Editing a minibinder against a bacterial RNA polymerase sigma-70 factor

The starting design is a 65-residue minibinder that lays two helices against a mostly helical site on a bacterial sigma-70 factor. All structures and changes in binding described here come from computation, and none has been measured in a laboratory.

Target sequence: MGDKKSNNIHKSLRDGGTPFFEELYSDHFEKLCVYLLNFTSDKHVINDVVQDSFLYLWTHRKKILITDSIKSYLYRMAYNKLMDFFRKNTKRKDVLLSYHKTILDEVIQNENDVKEERLKKLDKCIELLPKKCKDVFYNKKIKGLKSKEVAINLNISIKTVEAHITKAYILIRRCLKQEKESIL

Starting binder sequence: DDDDDEKKKIIEDMLFTAGGLQQDLIDLIEEYPDDEEIVEEAQDIISALGEIQEKLEDMLEEIEQ

The two are predicted to dock like this:
């Protein structure tokens, strides 16, 4: 039963200002990044999709109807934008995204450094993974191998491959949350 | 083909749902990390969802060809 919380979030999104949106961004940024890592390892694409998702939410905040939860809404929007990127070569649209990014930087604060810091954060967090987790993550998410192939390459069970991916996601979430908190 | 576009959207919605459920199961593991039964069962479900996602991705690839 989340209809009352959904109505409160919808009303706050419509009427809330920059401080509410900054809190929303802080609450969901790391989980959205890890969610997108499920589908791609391209950190630049992840950053662009995350930025575009929050920009869309801010720009349309007074017209958006959220019936379930802000998390579900963000995940659906980010996934759809990622799939649009895969269907279309969005690199040729970087100029348009750059304009919208400027608006988001004003809302989130930390204007010109935000993109570089997010890219550094995600890349740093992946590099900090323990060796076994990093090896599995590299084979599965960067090389694009299926879990059975990763298991063969690393001489471990499929169940162990999946456990390492889960651990990697947890560690990346924690790392991203700590990096955000240390950057004030 | 319009029919292929509709099939892709249906499969993509399933991938979205599976990915979201995996993340909810990871949330469950983080909330109860010392409950070995919950962690083991959640991980088993995450693994099964991973296999389902791989099959759905194969279906998308076949349609795109």
């Amino acid at each position: 039963m989340g209809d009352k919380k959904s109505n409160n979030i919808h009303k706050s999104l419509r009427d809330g200002g920059t401080p509410f949106f900054e809190e929303l961004y802080s609450d969901h940024f790391e989980k959205l990044c890890v969610y997108l890592l499920n589908f791609t390892s391209d950190k630049h694409v992840i950053n662009d999709v995350v930025q575009d998702s929050f920009l869309y939410l801010w720009t349309h905040r007074k017209k958006i109807l959220i019936t379930d939860s802000i998390k579900s809404y963000l995940y659906r929007m980010a996934y759809n934008k990622l799939m649009d990127f895969f269907r279309k070569n969005t690199k040729r649209k970087d100029v348009l995204l750059s304009y919208h990014k400027t608006i988001l930087d004003e809302v989130i604060q930390n204007e010109n450094d935000v993109k570089e810091e997010r890219l550094k954060k995600l890349d740093k967090c992946i590099e900090l993974l323990p060796k076994k987790c990093k090896d599995v993550f590299y084979n599965k998410k960067i090389k694009g191998l299926k879990s059975k192939e990763v298991a063969i390459n690393l001489n471990i069970s499929i169940k162990t491959v999946e456990a390492h991916i889960t651990k990697a996601y947890i560690l990346i979430r924690r790392c991203l949350k700590q990096e955000k908190e240390s950057i004030l | 083909d319009d029919d292929d576009d509709e099939k892709k959207k249906i499969i993509e919605d399933m991938l979205f749902t599976a990915g979201g459920l995996q993340q909810d199961l990871i949330d469950l593991i983080e909330e109860y990390p010392d409950d070995e039964e919950i962690v083991e069962e959640a991980q088993d479900i995450i693994s099964a969802l991973g296999e389902i996602q791989e099959k759905l991705e194969d279906m998308l690839e076949e349609i795109e060809q």

Binder helix 1 runs along the target's Y35, Y75, Y79, Y169 and I170, while helix 2 crosses the target's E162, A163 and T166. Acidic side chains on both helices meet lysines and arginines on the target. Each candidate is made from, and compared with, the best design so far, called the parent. Edited positions always belong to the binder.

1. G50 in helix 2 has no lasting contact with the target. What does G50→A do? Prediction: affinity is much higher, and the edit is carried forward. The new methyl group rests against target E162. Alanine also favors a helix more than glycine does, so the gain may reflect both added packing and a steadier helix.

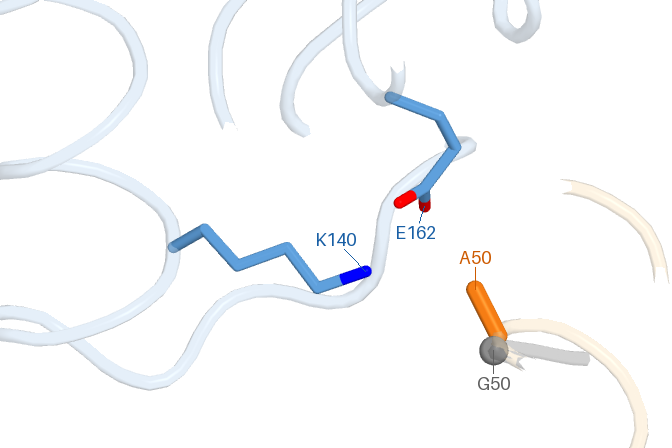
G50→A beside target K140 and E162, with the old side chain in gray, the new one in orange and target residues in blue. Dashes in these pictures mark polar contacts in a single prediction; a bond that most other predictions lack is treated as absent in the text.

2. G19 in helix 1 only grazes target Y35 and N38. How does G19→N fare? Prediction: computed affinity is much lower, and the parent stays. The candidate has no reliable bound pose, so its contacts cannot be read. Possibly the helix passes too close to the target here to admit an asparagine.

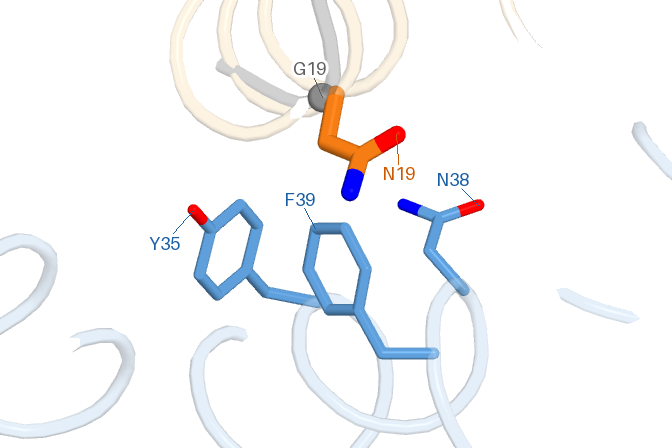
G19→N, overlaid on the parent's pose, near target Y35, N38 and F39.

3. D24 in helix 1 forms a salt bridge with target K71. What follows from D24→Q? Prediction: this candidate has far lower affinity and is set aside. No dependable pose emerges. Glutamine can make hydrogen bonds but carries no charge, which suggests that the ionic pairing with the lysine matters.

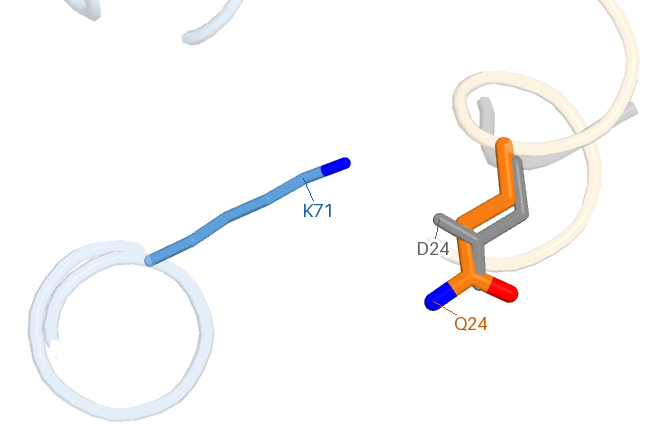
D24→Q, overlaid on the parent's pose, near target K71.

4. Q23 in helix 1 lies against target Y35 and Y75 and hydrogen-bonds to target R173. What is the effect of Q23→F? Prediction: affinity is higher, and this candidate becomes the parent. The ring settles among target V34, Y35, N38 and Y169. The hydrogen bond goes, as does a salt bridge from binder D27 to target K31, but covering this largely nonpolar patch apparently outweighs those losses.

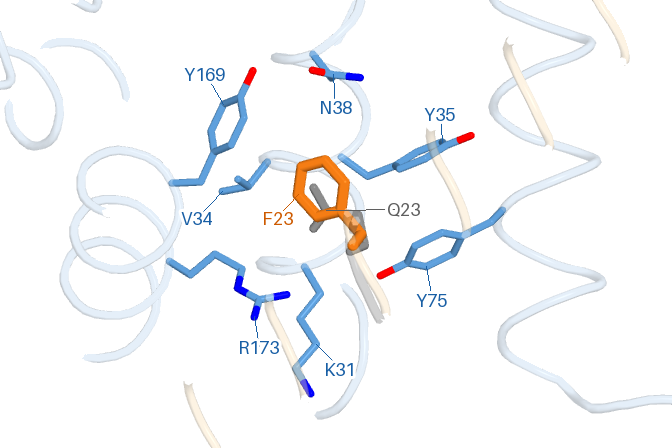
Q23→F among target V34, Y35, N38, Y75, Y169 and R173.

5. E12 in helix 1 forms a salt bridge with target R87, packs against target Y79 and M83, and has a backbone hydrogen bond to Y79. What happens with E12→L? Prediction: lower affinity leaves the parent in place. Leucine keeps the backbone bond and the contact with M83, but loses the salt bridge and the packing on Y79. A nonpolar side chain seems a poor trade for an acid within reach of an arginine.

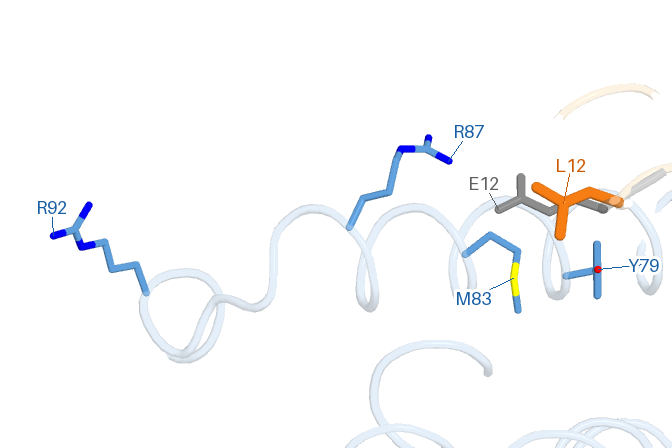
E12→L near target Y79, M83, R87 and R92.

6. The parent's D24 pairs with target K71. How does D24→Y compare? Prediction: affinity is lower, and the edit is dropped. Tyrosine merely brushes target S72, and a new backbone hydrogen bond between binder F16 and target Y35 does not make up the difference. Both neutral replacements at position 24 lose ground, pointing to charge as the useful feature.

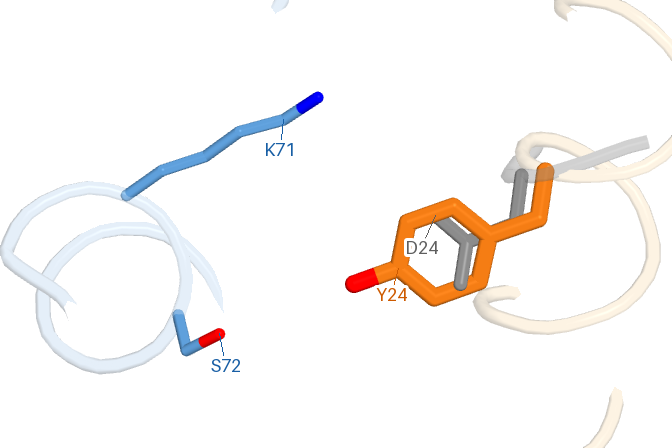
D24→Y beside target K71 and S72.

7. F23 sits among target V34, Y35, N38 and Y169, while I46 in helix 2 just reaches target T166. What does F23→W/I46→F do? Prediction: the pair gives much lower affinity and is not kept. Tryptophan exchanges contact with target N38 for R173, F46 lies against target I165 and Y169, and binder Q22 loses its hydrogen bond to N38. Two enlarged side chains around Y169 may crowd the interface, though neither edit can be blamed individually.

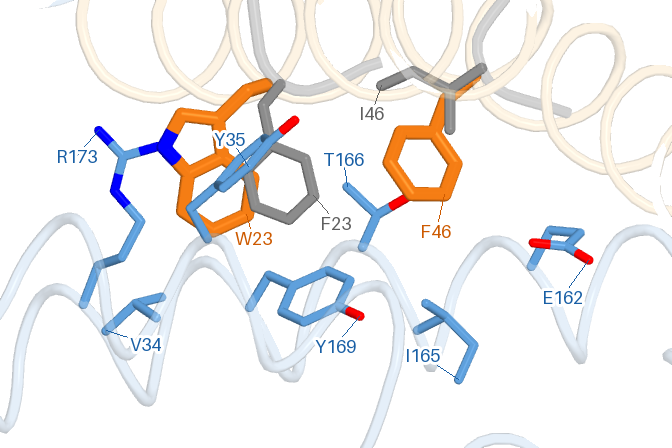
F23→W/I46→F near target V34, Y35, I165, T166, Y169 and R173.

8. F23 covers the patch around target Y35. Q43 in helix 2 packs against target A163 and T166, hydrogen-bonding to T166 and the backbone of target E162. What comes of F23→G/Q43→R? Prediction: affinity is far lower, so the parent stands. The complex cannot be modelled with confidence. Glycine removes the ring and arginine brings a long, charged chain to a hydrogen-bonding site; either or both could be responsible.

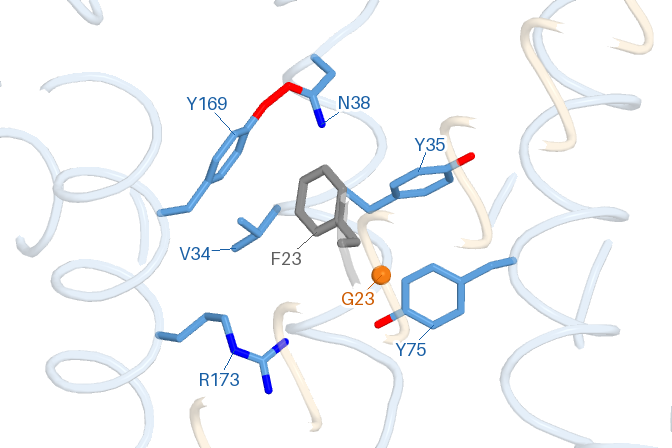
F23→G with target V34, Y35, N38, Y75, Y169 and R173.

9. E12 contacts target Y79, M83 and R87, and F16, a turn along helix 1, rests against target Y75, R76 and Y79. How does E12→N/F16→R fare? Prediction: expected affinity is lower, and neither edit is retained. N12 hydrogen-bonds to Y79 but has no salt bridge to R87. R16 gains a backbone bond to target Y35, but leaves Y75 and puts positive charge beside R76. The lost ion pair and the repulsion are both plausible costs, and this candidate cannot separate them.

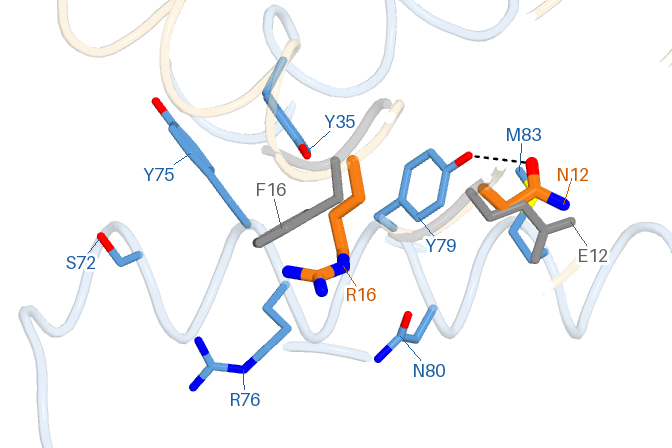
E12→N/F16→R near target Y35, Y75, R76, Y79 and M83.

10. E54 in helix 2 forms a salt bridge with target K140, packs against K146 and hydrogen-bonds to the side chain and backbone of S147, while lying near the like-charged target E162. What does E54→D change? Prediction: affinity comes out lower, and E54 stays. Aspartate keeps the K146 contact and the backbone bond, but loses K140 and the S147 side chain; binder E12 also slips off target M83. With the charge unchanged, shorter reach is the likely explanation.

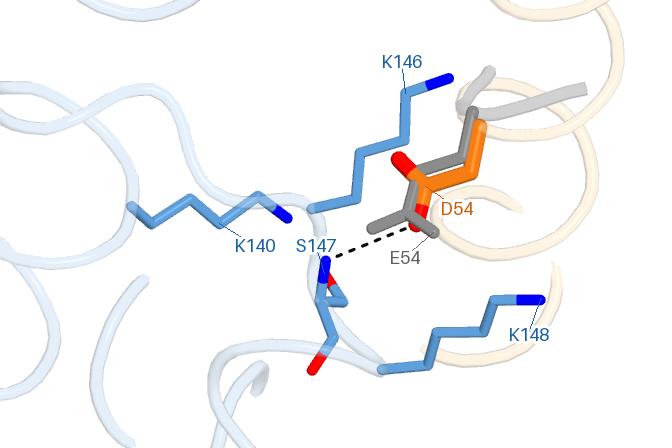
E54→D beside target K140, K146, S147 and K148.

11. D27 in helix 1 forms salt bridges with target K71 and R173, whereas E61 in helix 2 has no persistent target contact. What is the result of D27→Y/E61→Q? Prediction: with affinity much lower, both edits are discarded. Y27 leans on target K31, Q61 remains unengaged, and binder F16 gains a backbone bond to target Y35. Losing D27's salt bridges is the likelier cause, although neither edit is tested alone.

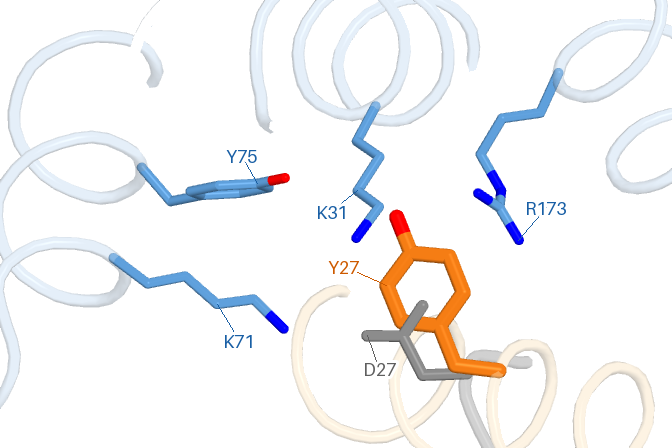
D27→Y near target K31, K71, Y75 and R173.

12. S47 in helix 2 packs against target E162. What happens with S47→A? Prediction: affinity is essentially unchanged, and the parent is retained. Alanine makes the same contact, so the serine hydroxyl appears to add little.

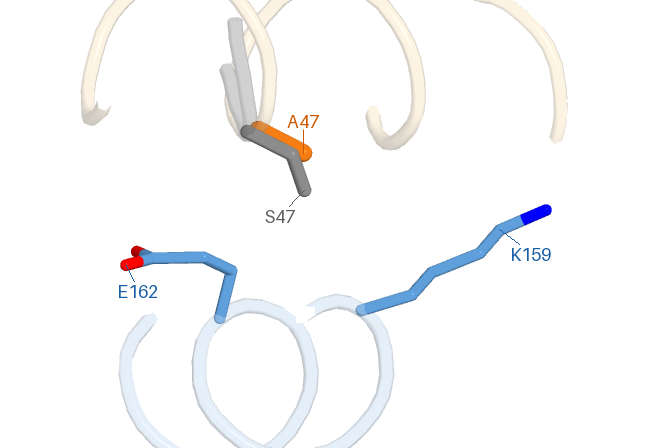
S47→A beside target K159 and E162.

13. E30 in helix 1 lies against target I170 and forms salt bridges with target R173 and R174. What does E30→R do? Prediction: much lower affinity rules out the edit. No trustworthy pose is found. Reversing the charge beside these arginines would be expected to turn attraction into repulsion.

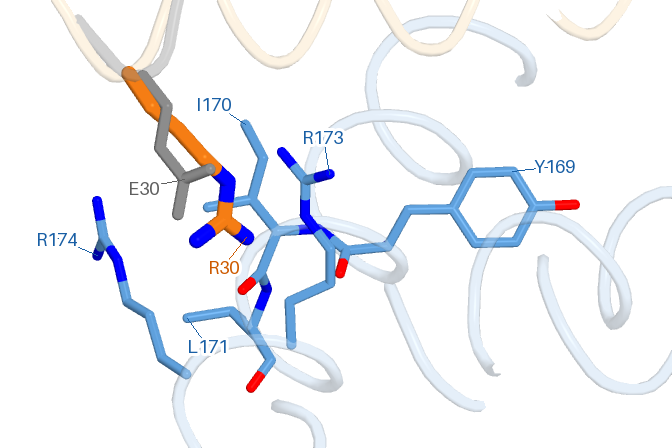
E30→R, overlaid on the parent's pose, near target Y169, I170, R173 and R174.

14. Q22 in helix 1 hydrogen-bonds to target N38. How does Q22→S compare? Prediction: affinity stays about level, and Q22 is kept. Serine makes no lasting contact, and binder Q43 loses its bond to the backbone of target E162. Binder Q53, however, now hydrogen-bonds to the side chain and backbone of N38, which may compensate.

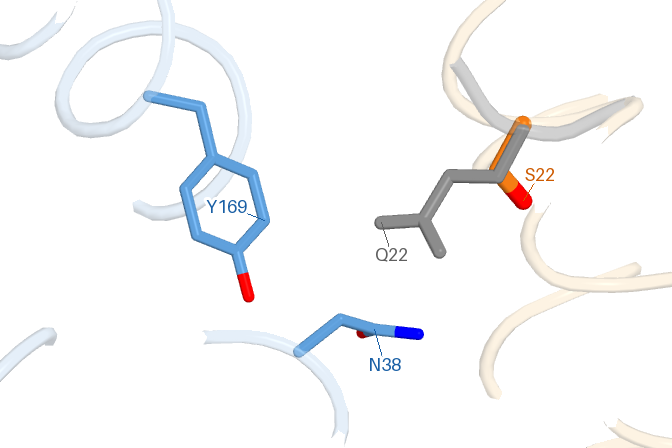
Q22→S near target N38 and Y169.

15. In the parent's helix 1, D13 only skims target R76, and G20 hardly meets target Y35. What follows from D13→E/G20→L? Prediction: affinity is higher, and both edits are carried forward. The longer E13 forms a salt bridge with R76, while L20 packs against target S72 and Y75. Better reach, added packing and the replacement of a helical glycine could all contribute, so the gain belongs to the pair.

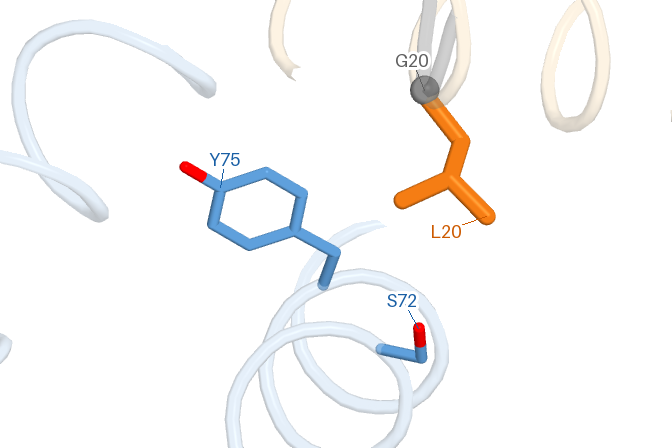
G20→L beside target S72 and Y75.

The best design overall carries D13→E/G20→L/Q23→F/G50→A. Its modelled interface is confident, and its predicted affinity is much higher than that of the starting design.

Final binder sequence: DDDDDEKKKIIEEMLFTAGLLQFDLIDLIEEYPDDEEIVEEAQDIISALAEIQEKLEDMLEEIEQ

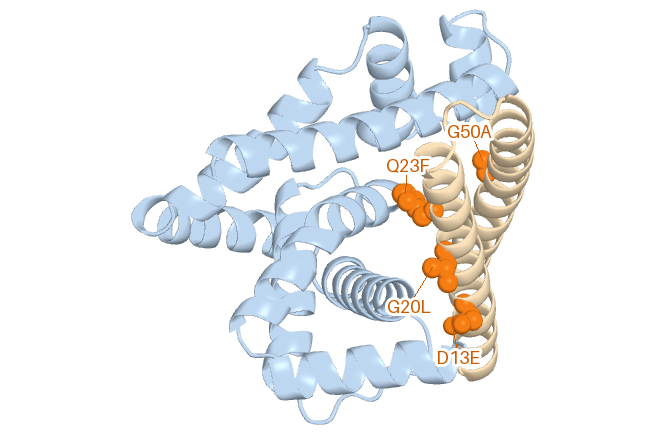
The whole final complex, with the target in pale blue, the binder in pale orange and side chains that differ from the start as orange spheres.

For this target, the predictions favor a nonpolar strip on helix 1 flanked by acids. Phenylalanine at binder position 23 suits the patch around target Y35 and Y169. F16, L20 and I26 extend the strip over target Y75, Y79 and I170, though none is tested alone. The supporting acids are binder E12 facing target R87, E13 facing R76, D24 facing K71, D27 facing K71 and R173, and E30 facing R173 and R174.

On helix 2, the predictions favor alanine over glycine at position 50, against target E162, and a full-length glutamate at 54 to reach target K140 and S147. The final model also retains binder Q43 at target T166 and the untested pairings of binder D44 and D58 with target K159 and K146. Binder positions 22 and 47 tolerate the smaller residues tried. The predictions argue against neutralizing or reversing the acids at 12, 24, 27 and 30, placing asparagine at 19, or enlarging 23 and 46 together.